How does a binder cover a patch of oily side chains while also satisfying the acids and amides around it? That is the chemical problem posed by this largely helical site on a DUF1642 domain-containing protein from Streptococcus.

Target: MNKQKLIERIDKLPYIEGPIADTVTVNRSWILESIEQLDEPQKPVVPQFVADWYEEHKDDFEIALFRCIDHIPSVYDEGDLNEFEEWIIDGETKPFQTLVNMHQFGYEVEKEKRYYVRFKGMESGDFNYLNFI

Starting minibinder, 92 residues: ERRREREREREERRRRFREMLLLQLAEVLLENIQNGGGDSEPNEELFRMLRRIIDRAFFPDHPGFLDEFMENMSPEEQIEYFEFMIELLREQ

Folding the sequences together gives this model.
């Protein structure tokens, strides 16, 4: 449950209008359980190239973010975007929200997808592990 | 004249693209306001940083405009303002 959902639950409670403040009556355990159910924001899981950019720029994060906003549109038409800049322009990943969350909460790096591939001619008990990205 | 027109079209595309990136920052700020506005000092400093970025991008001739503007708003008014701005940017 996020903060907004808790606010909505409180807003739906019956209340008594008072001269100084509106009053709600809830039992103490309801309050404690609701607070305990609040989700903590999770660390984003990002590609390695995003993590590399962040580690390079985390000490100058404000300047680096502003340069992304100012620089990328200037070079977009030339088709010379690097992998990070292409990630930035893909709005569906919400890249700025992700970068801010990385700075606020830390991050984890995406693990390479791994597939078990059985090669023709191998004995049935043998698996070779093949990384695939 | 034709080259001037192409240059104007490039500048307009760059502006729209820049606005799309700024929209994403505005959404991060809106979410923070809706979640109670950075209850800890690290969160508060982070969101002051984001406001500075938006100020420099939208109001280069008036530094601190967004902070001054928002000082006169309640949290609910700030949410309505950012929701309106986001809707306008998305219609483009």
């Amino acid at each position: 449950m996020n903060k907004q959902k808790l606010i909505e639950r409180i807003d739906k409670l019956p209340y008594i209008e008072g001269p100084i403040a509106d009053t709600v009556t809830v039992n103490r355990s309801w309050i404690l359980e609701s607070i305990e159910q609040l989700d903590e924001p999770q660390k984003p899981v990002v590609p390695q190239f995003v993590a590399d950019w962040y580690e390079e720029h985390k000490d100058d994060f404000e300047i680096a973010l502003f340069r992304c906003i100012d620089h990328i549109p200037s070079v977009y038409d030339e088709g010379d975007l690097n992998e990070f800049e292409e990630w930035i322009i893909d709005g569906e990943t919400k890249p700025f929200q992700t970068l801010v969350n990385m700075h606020q909460f830390g991050y984890e790096v995406e693990k390479e997808k791994r597939y078990y591939v059985r090669f023709k001619g191998m004995e049935s008990g043998d698996f070779n592990y093949l990384n695939f990205i | 004249e034709r080259r001037r027109e192409r240059e104007r079209e490039r500048e307009e595309r760059r502006r729209r693209f820049r606005e799309m990136l700024l929209l994403q920052l505005a959404e991060v700020l809106l979410e923070n306001i809706q979640n109670g506005g950075g209850d800890s000092e690290p969160n508060e400093e982070l969101f002051r940083m984001l406001r500075r970025i938006i100020d420099r991008a939208f109001f280069p001739d008036h530094p601190g405009f967004l902070d001054e503007f928002m000082e006169n708003m309640s949290p609910e008014e700030q949410i309505e303002y950012f929701e309106f701005m986001i809707e306008l940017l998305r219609e483009q």

All structures and outcomes here are computed rather than measured. Each trial makes substitutions in the parent, the best binder so far, and is compared with it.

Problem: Binder Q24, in helix 1, rests against target P95 and F96; binder M49, in helix 2, against target F61 and E62. Is predicted binding lower or higher after Q24P and M49A?

Solution: Much lower, with no reliable placement of the binder. Proline probably disrupts helix 1, though this trial cannot separate the substitutions.

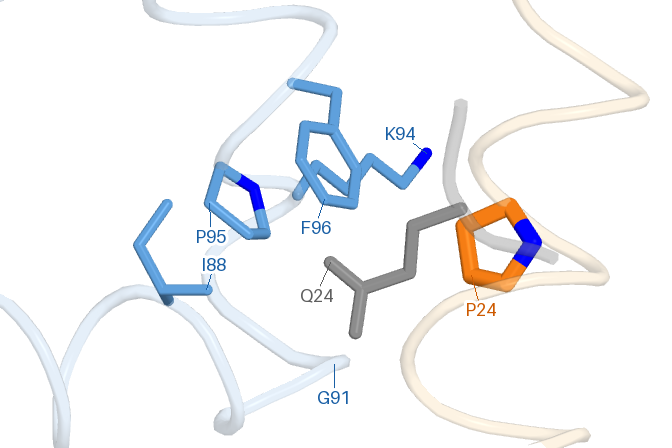
Q24P near target P95 and F96, with the old side chain gray, the new orange and target residues blue. Throughout, dashed lines are the polar contacts of just the one model drawn; the discussion ignores those that don't recur across predictions.

Problem: Binder L46 contacts target V100 and Q104, while binder F47 grazes the latter. True or false: L46M with F47P weakens predicted binding.

Solution: False; it barely shifts, and the parent stays. Methionine keeps both partners and adds target H103. Proline makes no lasting contact, but phenylalanine apparently had little to lose.

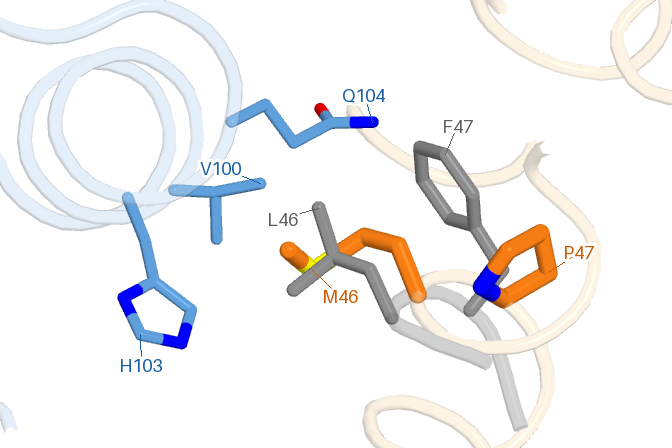
L46M and F47P near target V100, H103 and Q104.

Problem: Binder F17 meets target P73, Y76 and I89; binder M49 meets target F61 and E62. Will F17I and M49A let the modelled binder engage more strongly?

Solution: Yes, far more strongly, and this becomes the parent. Isoleucine keeps target P73 and Y76, alanine keeps target E62, and binder Q24 gains a hydrogen bond to the backbone of target I88. Smaller side chains may let the helices settle better, but neither earns the credit alone.

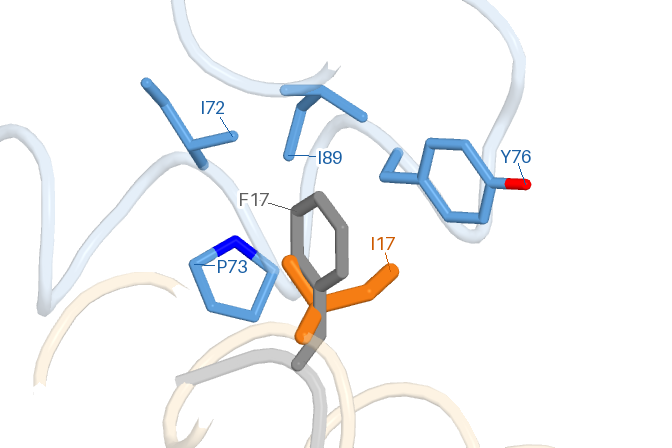
F17I near target P73, Y76 and I89.

Problem: Binder R18 now touches target I69; binder R48 has no consistent partner. Would R18M with R48M hurt the predicted grip?

Solution: No, it should hold steady; the parent stays. Binder M18 contacts target I69 and P73, perhaps offsetting the lost salt bridge from binder R14 to target D77.

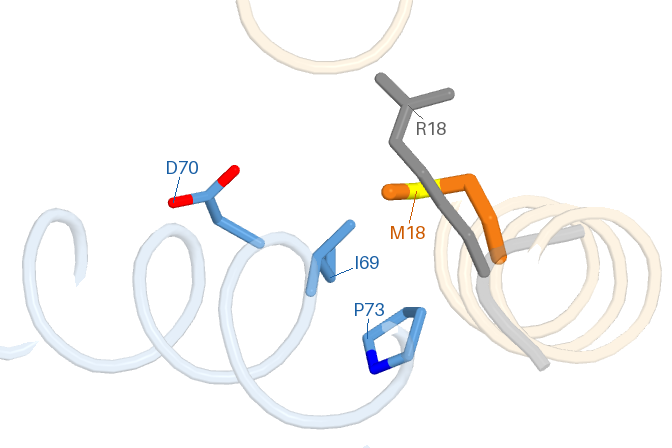
R18M near target I69, D70 and P73.

Problem: Binder V28 sits against target F96, Q97 and V100; binder N35 shares a backbone hydrogen bond with target N2. Is predicted binding lower or higher after V28A and N35R?

Solution: Essentially the same, so neither is kept. Alanine loses target V100, and arginine only brushes target K3 and N101. The binder shifts and its L29 reaches target V100, possibly compensating.

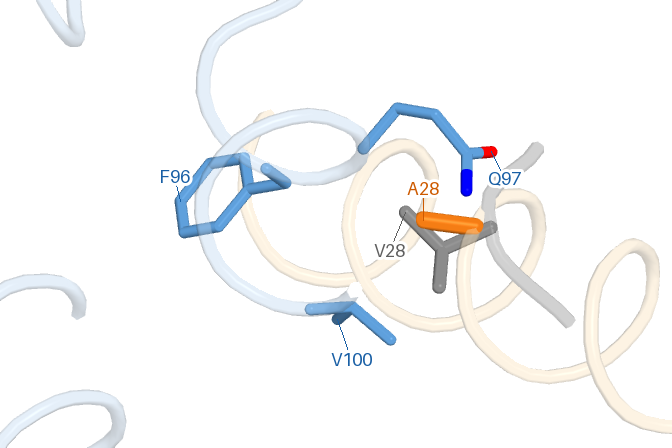
V28A near target F96, Q97 and V100.

Problem: Binder L21 nestles among target I69, I72, P73 and F96; binder E31 skims target Q97. True or false: L21E with E31K weakens predicted binding.

Solution: False, it strengthens, and both substitutions join the parent. Glutamate keeps all leucine's partners except target P73, while lysine lightly touches target D39 and Q97. The binder shifts, bringing its R18 onto target D70 and P73 and its L22 onto target F66. That repositioning may explain a gain otherwise surprising for an acid among oily neighbours.

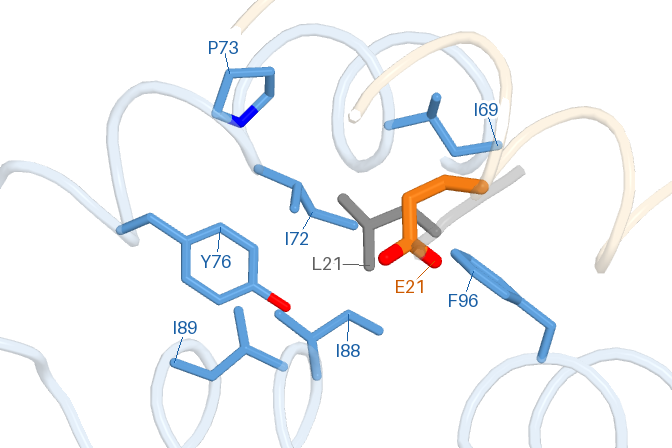
L21E near target I69, I72 and F96.

Problem: Binder E41, in a loop, has no regular partner; binder R48 now forms a salt bridge with target E62. Will E41R and R48M strengthen the predicted engagement?

Solution: No, they weaken it. The new arginine stays unpaired and methionine scarcely reaches target E62, so the lost bridge is the likely cost. When R48M was tolerated earlier, that bridge did not exist.

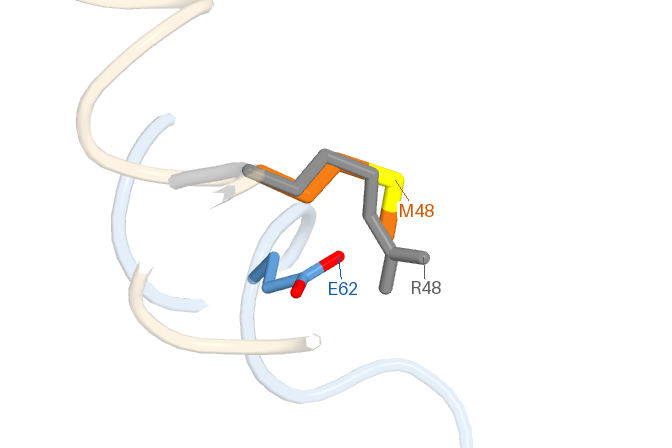
R48M near target E62.

Problem: Binder K31 grazes target D39 and Q97; binder N35 hydrogen-bonds to that same aspartate. Would K31E with N35R hurt the predicted grip?

Solution: Yes, it would weaken. Glutamate merely brushes target Q97, and arginine target N2. The bond to target D39 disappears, as does one from binder N32 to target Q97, plausibly explaining the decline.

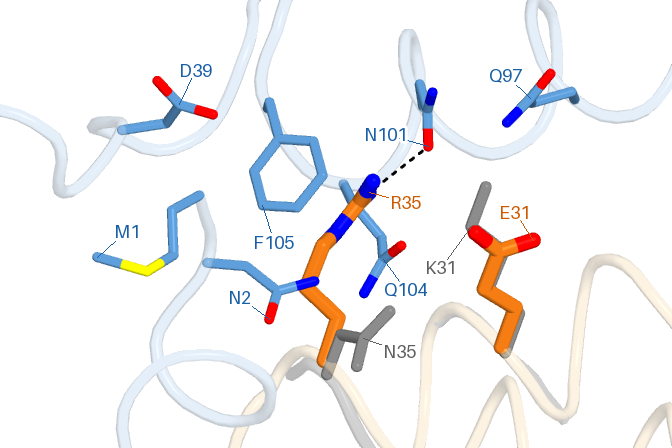
K31E and N35R near target N2, D39 and Q97.

Problem: Binder E21 contacts target I69, I72 and F96; binder N35 bonds to target D39. Is predicted binding lower or higher after E21L and N35R?

Solution: Lower. Leucine meets target I69, P73 and F96, and arginine meets target P41. The binder moves, and its R18 and L22 surrender their recently gained contacts. Either that or the missing hydrogen bond could be responsible.

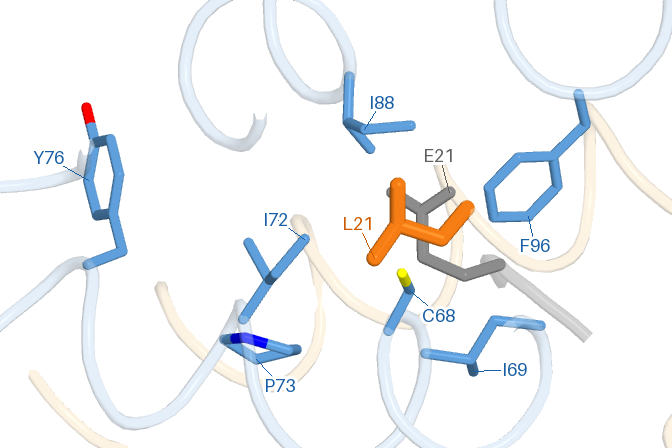
E21L near target I69, P73 and F96.

Problem: Binder R18 lies against target D70 and P73; binder E21 against target I69, I72 and F96. True or false: R18M with E21L weakens predicted binding.

Solution: True. Both new side chains touch target I69 and P73, but the binder shifts, separating its R14 from target D77 and its L22 from target F66. Both losses involving E21L suggest that glutamate supports a better placement, although neither isolates it.

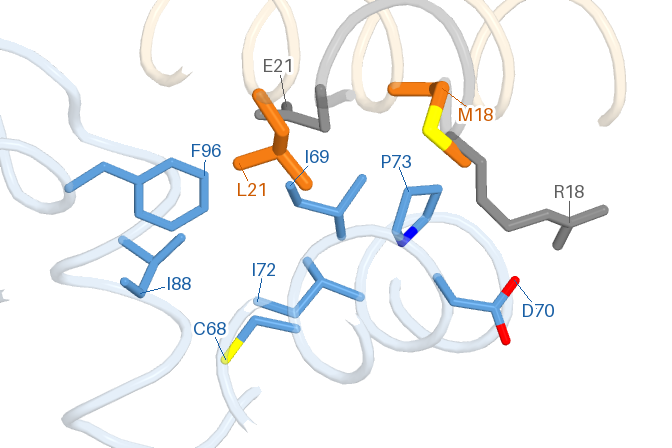
R18M and E21L near target I69, D70 and P73.

Problem: Binder R18 touches target D70 and P73; binder N32 hydrogen-bonds to target Q97, N101 and Q104. Will R18M and N32Q let the modelled binder engage more strongly?

Solution: No, far less strongly, and no dependable complex emerges. Earlier R18M variants fared less badly, which casts suspicion on glutamine: its extra carbon may push the amide out of register.

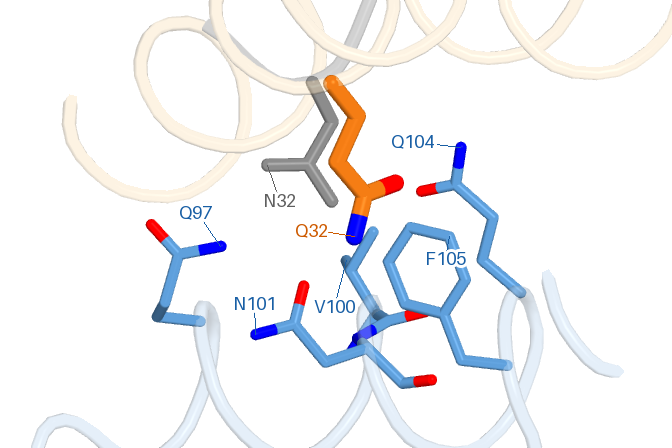
N32Q, overlaid on the parent's pose, near target Q97, N101 and Q104.

Problem: Binder L25 presses on target L65, I69 and F96; binder A49 on target E62. Would L25I with A49R hurt the predicted grip?

Solution: Yes, severely, leaving no trustworthy contacts to inspect. Isoleucine branches nearer the backbone and may fit poorly, or arginine may crowd the space around alanine.

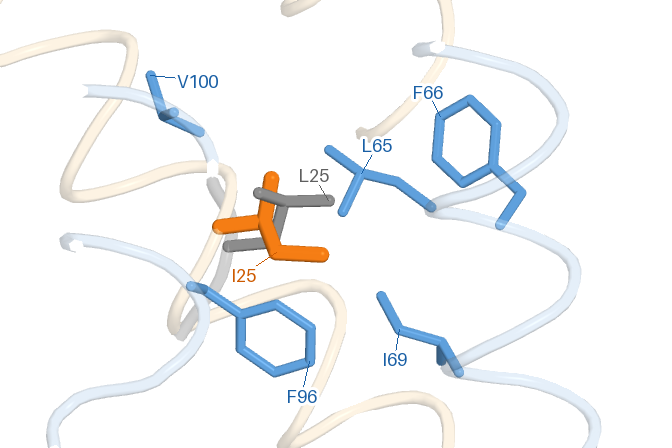
L25I, overlaid on the parent's pose, near target L65, I69 and F96.

Problem: Binder K31 skims target D39 and Q97; binder L46 skims target V100 and Q104. Is predicted binding lower or higher after K31R and L46M?

Solution: Lower. Arginine grazes only target Q97, and methionine settles against target Q104. These small contact changes do not explain the loss.

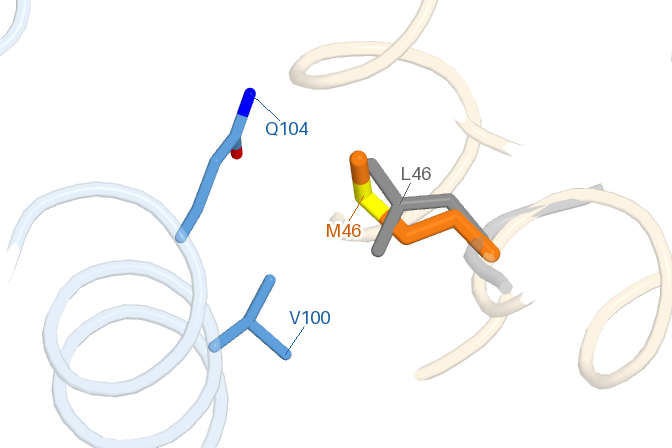
L46M near target V100 and Q104.

Problem: Binder N32 bonds to target Q97, N101 and Q104; binder N35 to target D39. True or false: N32Q with N35E weakens predicted binding.

Solution: True, and greatly; the binder has no convincing placement. N32Q again accompanies a collapse, though glutamate might also repel target D39.

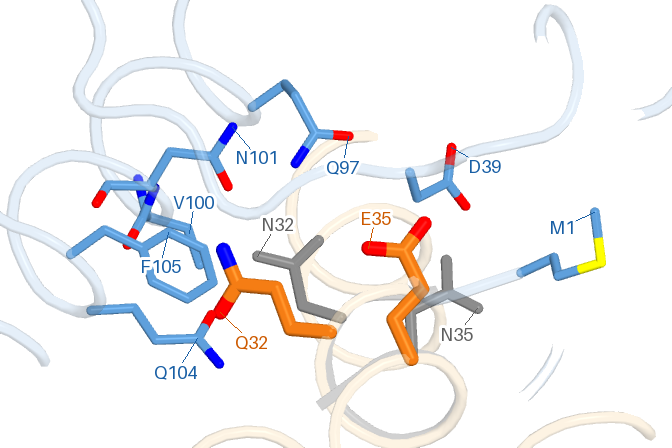
N32Q and N35E, overlaid on the parent's pose, near target D39, Q97, N101 and Q104.

Problem: Binder G36, in a loop, lacks a stable partner; binder R52 leans on target F66. Will G36N and R52Y strengthen the predicted engagement?

Solution: No, they weaken it, although asparagine hydrogen-bonds to target Q104 and tyrosine covers target E62, I63 and F66. Binder R56 loses its salt bridge to target D70, which may outweigh those additions.

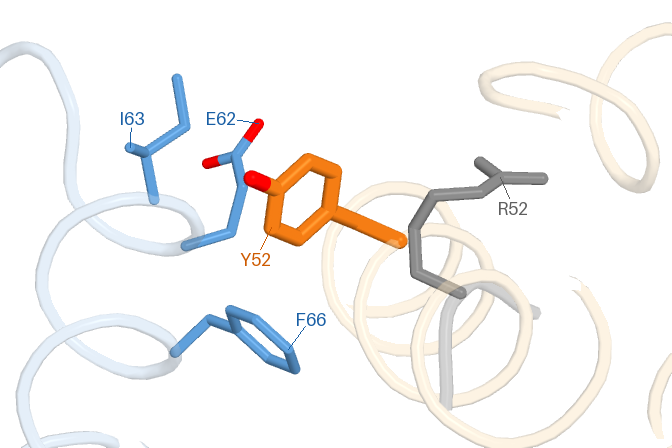
R52Y near target E62, I63 and F66.

Problem: Binder L29 covers target V100; binder R56 pairs with target D70. Would L29D with R56I hurt the predicted grip?

Solution: Yes, sharply, with no reliable bound structure. Placing a charge against valine and removing a salt bridge could each be costly.

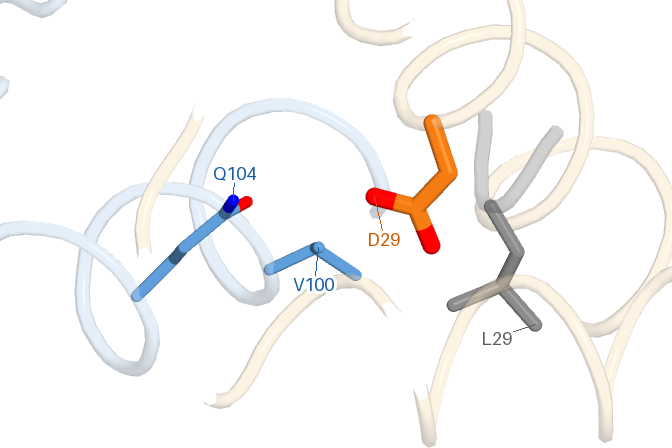
L29D, overlaid on the parent's pose, near target V100 and Q104.

The best design carries F17I, L21E, E31K and M49A, and has a confidently modelled interface with far better predicted binding than the start.

Final sequence: ERRREREREREERRRRIREMELLQLAEVLLKNIQNGGGDSEPNEELFRALRRIIDRAFFPDHPGFLDEFMENMSPEEQIEYFEFMIELLREQ

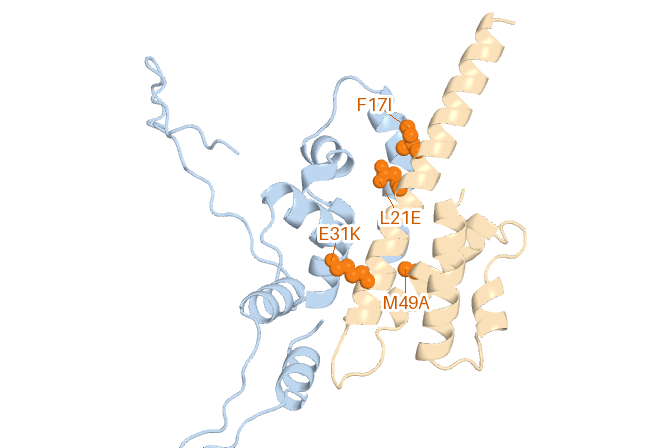
The final complex, target pale blue and binder pale orange, with substituted side chains as orange spheres.

The predictions favor a hydrophobic stripe along helix 1: binder I17, L22, L25, V28 and L29 cover the target from P73 and Y76 across F66, I69 and F96 to V100. Within that stripe they favor glutamate at binder position 21, introduced together with K31. On helix 2, they favor a small A49, with binder R52 and I53 against target F66.

Around this core, they favor arginines facing acids: binder R13 and R14 with target D77, binder R48 with target E62, and binder R18 and R56 with target D70. Short amides complete the interface, binder N32 reaching target Q97, N101 and Q104, and binder N35 reaching target D39.

Because substitutions came in pairs, the warnings are inferences. In the binder, the predictions argue against proline within helix 1, a longer amide at 32, an acid at 29, isoleucine at 25 combined with arginine at 49, and trading established salt bridges for extra packing.